Biochemist: Let's begin with the target, an ESAT-6-like protein from Lachnospiraceae. What is it, and what are we aiming at it?
Target: MDGNILVTPGELTKNAAEFTSAGNNMYQIANNMLQTAQSLSGIWSGEAANTYMNNFKRFQGSFDKLKRIIDKHSEALTELANLYQQAEQQNVEAASDFRNVLE
Starting binder: HILEKFDIVYAMAEELIEETEAALAEAERLREEHGSPEVDEIIALLKKELDLLKRFADTVQYKRDLKQRILDEESSERRRGRRRR

Predicted complex (target, then binder):
């Protein structure tokens, strides 16, 4: 039980990297969709084209919100990992000093 | 002191859990409004993060409790050493 529930700072940092990678991928996808929409603007018209452009604009807004969430979570996970590592290092140092004082 | 640092880490993990739950609810709402594979991927990552953070909070509490027991045992050894005179 105990060994199966232990999470390390490395796992937090790895998850933060996964969020960063996903955010970059989403950014690239959004740019490709924008370029596609721009390339079609002079060729594609009518009700279907207007509906696509309106849906794209709403999607882009929602996507920007999610990108900000991803970036905040990546930063928070990294900070949490750093704080935990500092606490672990202090725990090791205190235990070592305590043993030296006793023997 | 050292137990205080573990308590701070635990409190931060619990706060981040709450923020992740709120973010997941927002992402689910956005999926309903503007469903897409990209939003689905973010929802999956937030669910993975929530599980990881809950297990991390348990890890931190376990290590804090372990450190407390070590400190208590060392205090007991000190008292036994004094009585040996």
């Amino acid at each position: 039980m105990d060994g199966n529930i232990l999470v390390t700072p490395g796992e937090l940092t790895k998850n933060a990297a996964e969020f960063t990678s996903a955010g970059n991928n989403m950014y690239q996808i959004a740019n490709n969709m924008l370029q596609t929409a721009q390339s079609l603007s002079g060729i594609w018209s009518g009700e279907a084209a207007n509906t696509y452009m309106n849906n794209f604009k709403r999607f882009q807004g929602s996507f920007d919100k999610l990108k900000r969430i991803i970036d905040k979570h990546s930063e928070a996970l990294t900070e949490l990992a750093n704080l935990y590592q500092q606490a672990e290092q202090q725990n090791v140092e205190a235990a070592s000093d305590f043993r030296n004082v006793l023997e | 002191h050292i137990l205080e640092k573990f308590d701070i880490v635990y409190a931060m993990a619990e706060e981040l859990i709450e923020e992740t739950e709120a973010a997941l609810a927002e992402a689910e709402r956005l999926r309903e409004e503007h469903g897409s594979p990209e939003v689905d991927e973010i929802i999956a990552l937030l669910k993975k993060e929530l599980d990881l953070l809950k297990r991390f909070a348990d890890t931190v509490q376990y290590k804090r409790d372990l450190k407390q027991r070590i400190l208590d045992e060392e205090s007991s050894e000190r008292r036994r050493g004094r009585r040996r005179r």

Structural biologist: ESAT-6-like proteins are small and helical, and many are exported by bacterial secretion systems. The binder is a minibinder with two long helices joined by a short loop. All the structures here are modelled, and every binding effect is a prediction scored from those models, not a measurement.

Biochemist: What does the site look like?

Structural biologist: It is mostly helical surface. A greasy stripe runs through the target's F19, M26, L66, I69, L77, L80 and Y84, with V7 and L6 on a nearby loop. Around it sit polar and charged residues: E18, K65, K72, H73, E79, E88 and N91.

Biochemist: First trial: I2→V/E41→R/K63→F. In the starting binder, I2 packs against the target's Q90 and N91, E41 lies near A22 with little contact, and K63 forms a salt bridge with E88. Do these mutations render the binder less effective at binding the target?

Structural biologist: Yes, less effective, by prediction. The model gives no reliable pose, so there are no new contacts to read. Losing the positive charge opposite the target's E88 may contribute, but three mutations changed together. The starting binder remains the template.

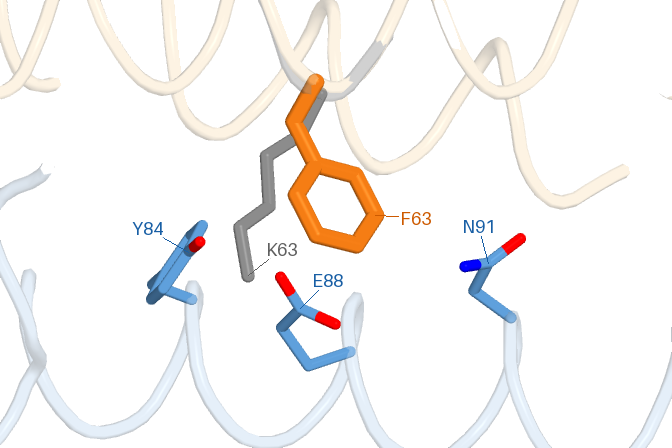
K63→F laid onto the earlier pose, near the target's Y84, E88 and N91, with the old side chain gray, the new one orange and the target blue. The close-ups each come from a single predicted structure, whose polar contacts are dashed; only those that persist from model to model count as bonds in the text.

Biochemist: Next, L53→Y/F56→K. L53 only grazes the target's L77 and L80, while F56 sits among V7, L12, L80 and Y84. If these were made, would you call the result a stronger or weaker binder?

Structural biologist: Weaker, according to the prediction. Again the pose is unreliable. A likely reason is that K56 puts a charge where the target offers mainly nonpolar surface, though L53→Y can't be cleared. The template is unchanged.

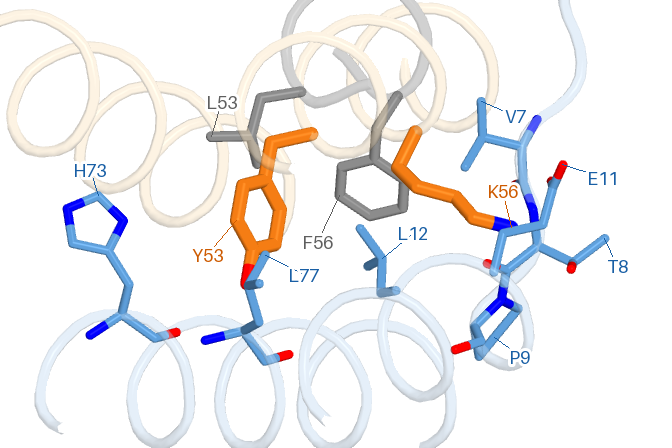
F56→K and L53→Y laid onto the earlier pose, with target residues including V7, L12, H73 and L77.

Biochemist: Now A23→Q/V39→I. A23 makes slight contact with the target's I69, and V39 slight contact with L66. Would this variant bind better or worse than the template?

Structural biologist: Better than the template, the model predicts. Q23 now packs against the target's I69 and H73 and hydrogen-bonds to H73, while I39 touches L66 as lightly as V39 did. The new polar partner for H73 probably helps, but the pair was tested together. Both mutations are carried forward.

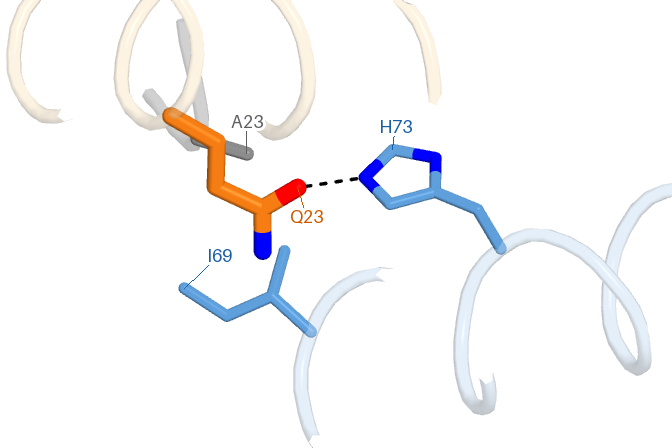
A23→Q beside the target's I69 and H73.

Biochemist: On that new template, A13→T/K67→R. A13 brushes the target's L80. K67 packs on N91 and forms a salt bridge with E88. How does binding shift, if at all?

Structural biologist: It is predicted to shift upward. R67 gives up the salt bridge with the target's E88 but hydrogen-bonds to N91, at both its side chain and its backbone. T13 still only brushes L80. Arginine's larger hydrogen-bonding group may suit N91 better than lysine's amine. Both mutations join the template.

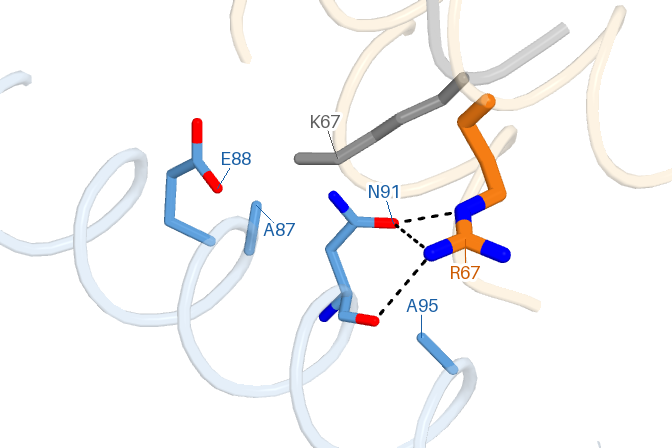
K67→R near the target's A87, E88, N91 and A95.

Biochemist: Then L30→V/L45→Y/L53→I. L30 packs on the target's S62 and L66, L45 on E18 and F19, and L53 lightly on L77 and L80. What's the effect on binding?

Structural biologist: Negative, and the predicted drop is large. No dependable pose emerges. Tyrosine at 45 is bulkier and more polar than leucine, which may not suit the spot by F19, but the trial can't separate it from the other two. The template stays.

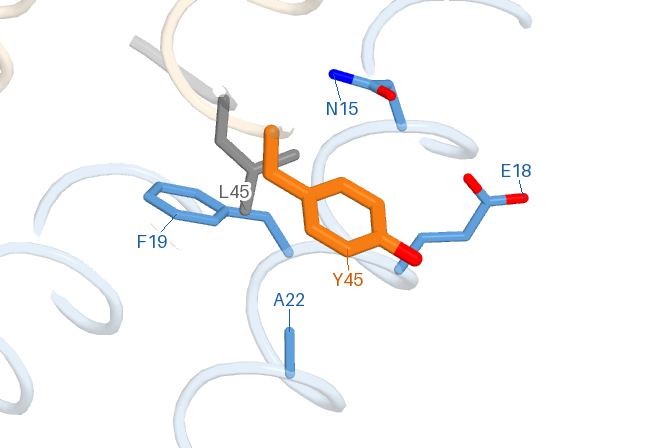
L45→Y near the target's N15, E18, F19 and A22.

Biochemist: I2→V comes up again, now with T59→M/R67→A. I2 packs on the target's Q90 and N91. T59 packs on L6 and hydrogen-bonds to the backbone of V7, and R67 hydrogen-bonds to N91. Does this variant outperform the template?

Structural biologist: No, it is predicted to underperform. V2 keeps the contacts of I2. M59 packs on the target's L6, V7 and Y84 but loses the hydrogen bond to V7, and A67 barely reaches N91. The lost hydrogen bonds are a plausible cause, with no way to divide the blame. Nothing is carried forward.

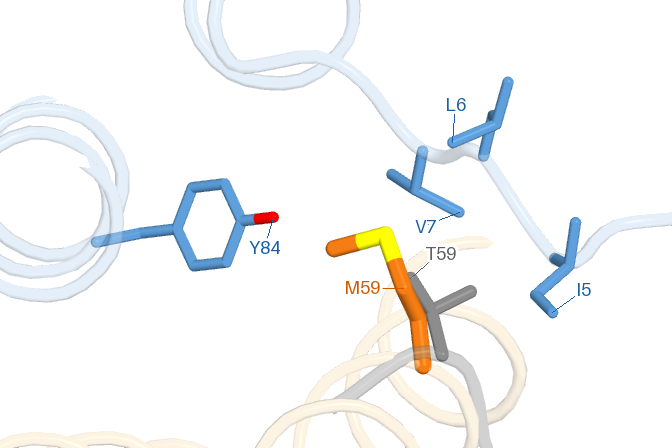
T59→M near the target's I5, L6, V7 and Y84.

Biochemist: L45→N/E74→R next. L45 packs on the target's E18 and F19, and E74 on F98. Is the binder less effective with these?

Structural biologist: Yes, far less effective, by prediction, and without a trustworthy pose. Asparagine is a polar replacement for a leucine that packs on F19, a reasonable suspect, but E74→R also reverses a charge. The template holds.

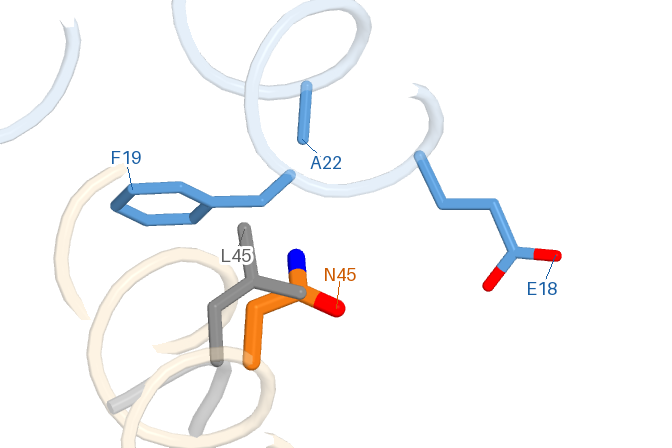
L45→N near the target's E18, F19 and A22.

Biochemist: What about L30→I/L45→M? L30 packs on the target's S62 and L66, L45 on E18 and F19. Stronger or weaker?

Structural biologist: Much weaker, the prediction says. Yet I30 keeps its contacts, and M45 packs on the target's E18 and F19 and adds A22. The contacts don't explain the drop. The template is kept.

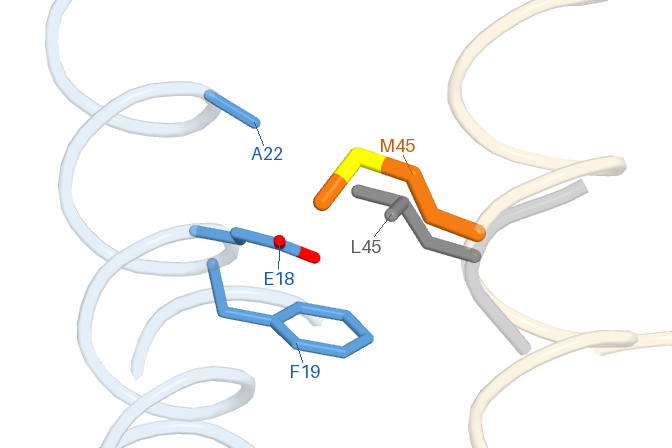
L45→M near the target's E18, F19 and A22.

Biochemist: Next, I2→V/M12→R/F56→L. I2 packs on the target's Q90 and N91, M12 on E79, L80 and L83, and F56 on V7, L12, L80 and Y84. Better or worse than the template?

Structural biologist: Better, as predicted. R12 forms a salt bridge with the target's E79 and still packs on L80 and L83. V2 and L56 keep the contacts of the residues they replace, and K63 gains a hydrogen bond to Y84. The opposite charges at R12 and E79 are the clearest gain, though not an isolated one. All three mutations enter the template.

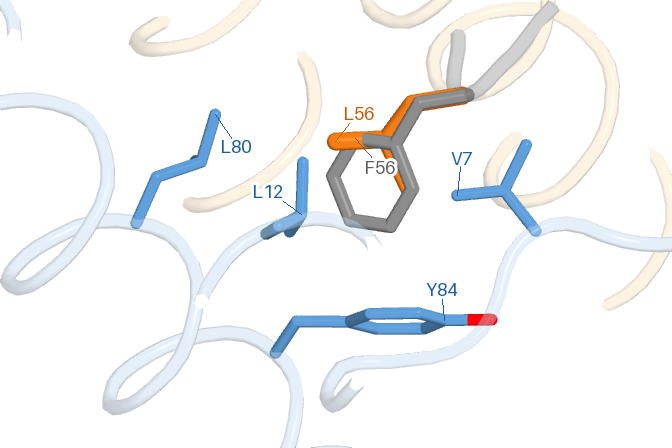
F56→L near the target's V7, L12, L80 and Y84.

Biochemist: From there, F6→Y/L30→I. F6 packs on the target's A87 and N91, L30 on S62 and L66. How does binding shift, if it does?

Structural biologist: It isn't predicted to shift. Y6 keeps the packing and adds hydrogen bonds to the target's E88 and N91. I30 trades S62 for K65 while holding L66, and K63 loses its hydrogen bond to Y84. Gains and losses may offset each other. The template stays as it was.

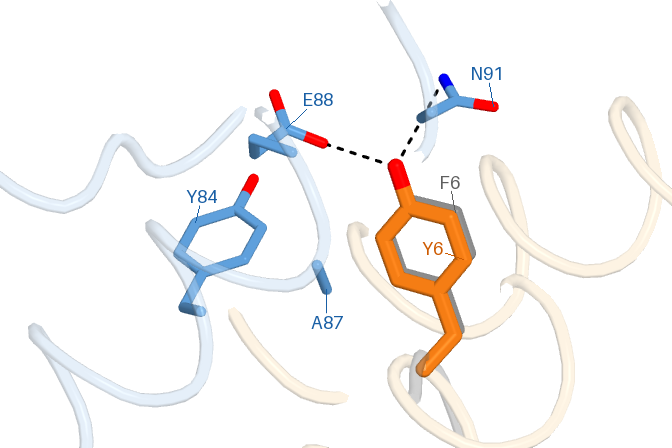
F6→Y near the target's Y84, A87, E88 and N91.

Biochemist: I42→Y/R55→Y/V60→Q. I42 packs on the target's M26, L66 and I70, R55 on V7, and V60 on Y84. The effect?

Structural biologist: Negative, with a large predicted loss and no reliable pose. Two of the mutations put more polar side chains where nonpolar ones met the target, which may matter, but nothing singles out a culprit. The template is unchanged.

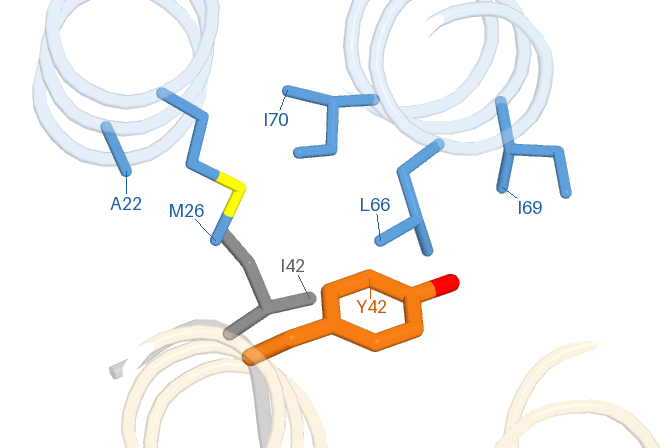
I42→Y near the target's A22, M26, L66, I69 and I70.

Biochemist: Back to position 56, with L56→Y/E74→L. L56 packs on the target's V7, L12, L80 and Y84, and E74 on F98. Does the variant outperform the template?

Structural biologist: No, it is predicted to underperform badly. Y56 still packs on the target's V7, L12 and Y84, and it hydrogen-bonds to the backbone of L80. L74 stays on F98. Elsewhere, V9 loses Y84. Tyrosine's polar hydroxyl may be unwelcome in a greasy pocket, but the contacts don't account for so large a drop. The template stands.

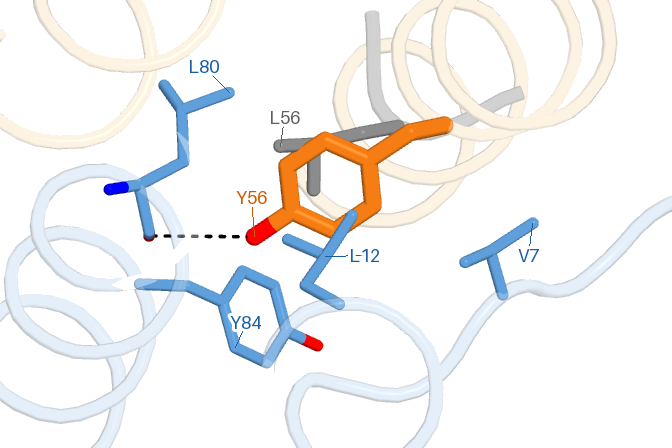
L56→Y near the target's V7, L12, L80 and Y84.

Biochemist: K5→A/H34→F. K5 packs on the target's A87 and Q90. H34, in the loop, packs on R58 and hydrogen-bonds to S62. Do they make the binder less effective?

Structural biologist: No, about equally effective, by prediction. A5 keeps A87 but loses Q90, and F34 swaps its old partners for the target's F59. Aromatic packing there may make up for the lost hydrogen bond. The template is retained.

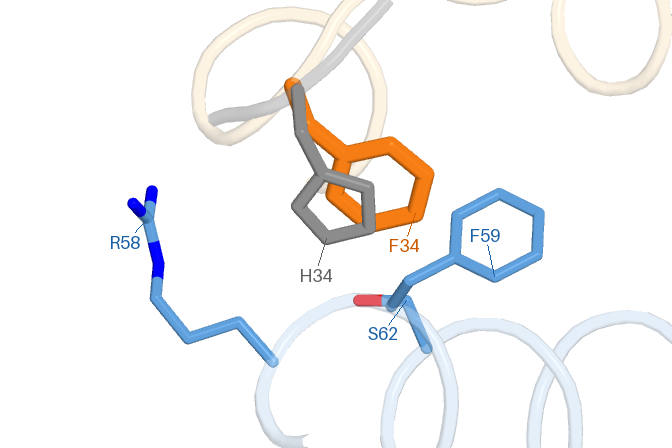
H34→F near the target's R58, F59 and S62.

Biochemist: Q23→D/T59→Q/E74→A. Q23 packs on the target's I69 and H73 and hydrogen-bonds to H73. T59 packs on L6 and hydrogen-bonds to the backbone of V7, and E74 packs on F98. Stronger or weaker?

Structural biologist: Neither; the prediction is comparable to before. D23 keeps the hydrogen bond to the target's H73 and adds a salt bridge with K72. Q59 keeps its bond to V7 and adds one to Y84, while A74 still meets F98. Against that, L52 loses E11 and L12, which may cancel the gains. The template remains.

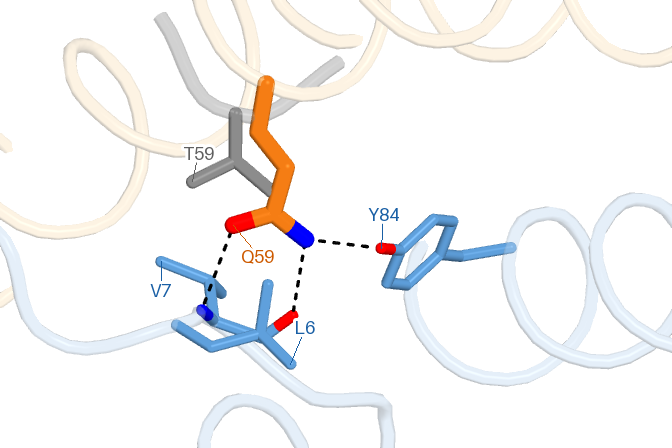
T59→Q near the target's L6, V7 and Y84.

Biochemist: K5→D/E49→R. K5 packs on the target's A87 and Q90. E49 packs on F19, H73 and L77 and hydrogen-bonds to H73. Better or worse than the template?

Structural biologist: Far worse, the model predicts. On paper the contacts survive: D5 packs on A87 and hydrogen-bonds to Q90, and R49 keeps its packing and its bond to the target's H73, adding one to that residue's backbone. So contacts alone don't explain it. Both mutations reverse a charge, which could be the trouble. Neither is carried forward.

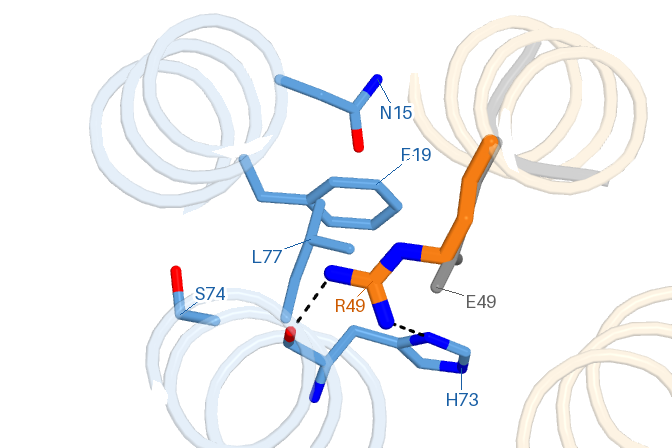
E49→R near the target's N15, F19, H73, S74 and L77.

Biochemist: L16→Q/E74→A. L16 packs on the target's A76, and E74 on F98. Tell me how binding shifts, if at all.

Structural biologist: No shift is predicted. Q16 still packs on A76 and gains a hydrogen bond to the target's H73, and A74 stays on F98. The polar contact may simply repay the greasy side chain given up. The template is kept.

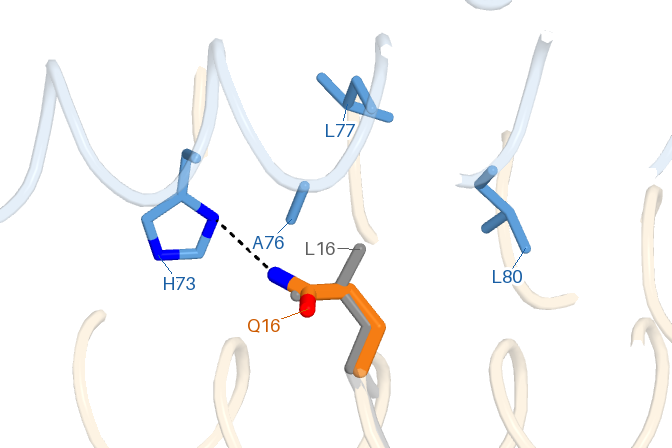
L16→Q near the target's H73, A76, L77 and L80.

Biochemist: And S36→E/L52→W/Y62→L? S36 barely meets the target's F59. L52 packs on V7, E11, L12 and N15, and Y62 on M1 and L6. In a word?

Structural biologist: Negative, and strongly so in the prediction. E36 packs on F59, but W52 loses the target's L12 and N15, and L62 has no lasting contact. R55 also lets go of V7. Tryptophan may be too bulky at 52, though the loss at 62 could matter as much. The template is untouched.

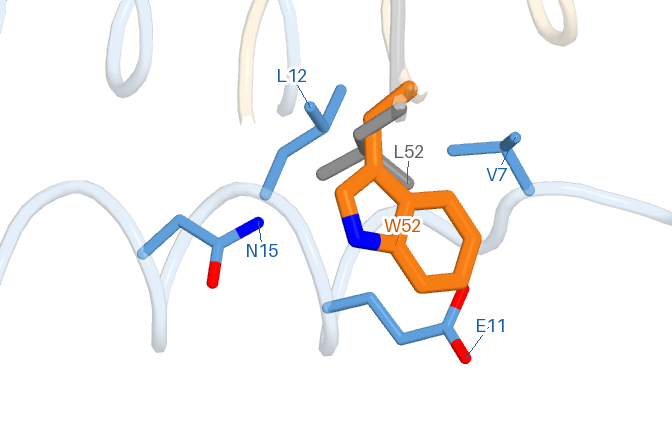
L52→W near the target's V7, E11, L12 and N15.

Biochemist: So which design finishes on top?

Structural biologist: The template set by I2→V/M12→R/F56→L, which also carries A23→Q/V39→I and A13→T/K67→R. It is predicted to bind far better than the starting binder, with a confident modelled interface.
Final binder: HVLEKFDIVYARTEELIEETEAQLAEAERLREEHGSPEIDEIIALLKKELDLLKRLADTVQYKRDLRQRILDEESSERRRGRRRR

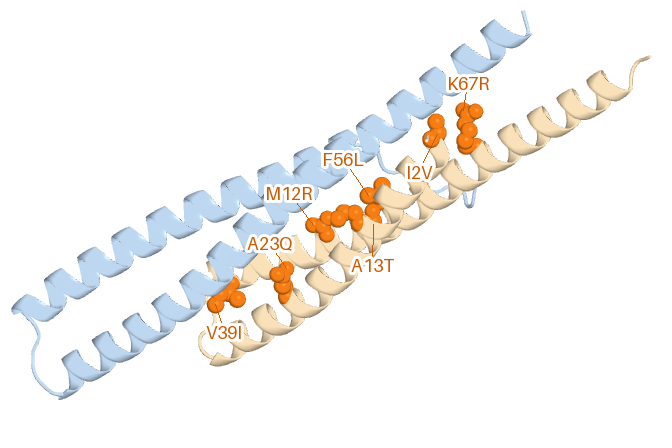
The whole final complex, target pale blue and binder pale orange, with the side chains that differ from the start as orange spheres.

Biochemist: What does this target want from a binder, then?

Structural biologist: The predictions favor a greasy core on the second helix. Keep leucine at 45, against the target's F19: tyrosine, asparagine and methionine all appear in variants that fall far. Methionine's partner there, L30→I, proves harmless in another pairing, which points to position 45. At 56, leucine or phenylalanine suits the pocket of V7, L12, L80 and Y84, while lysine and tyrosine come with losses. I42 and L52 also look worth keeping, though their mutations were never tested alone.

Biochemist: And around that core?

Structural biologist: Matched polar partners. The predictions favor arginine at 12 facing E79, glutamine at 23 for H73, with aspartate a possible alternative, and arginine at 67 for N91. Lysine at 63 pairs sensibly with E88, and glutamate at 49 with H73.

Biochemist: Where is there freedom, and what should we avoid?

Structural biologist: Position 2 takes isoleucine or valine. Tyrosine at 6, glutamine at 16, phenylalanine at 34, glutamine at 59 and alanine at 5 or 74 all appear in variants predicted to hold level. Avoid polar or oversized side chains in the core, and be wary of reversing charges at 5, 49 or 74, where the evidence is suggestive but shared with other mutations. And don't trust contacts alone: several variants keep most of theirs and are still predicted to bind far worse.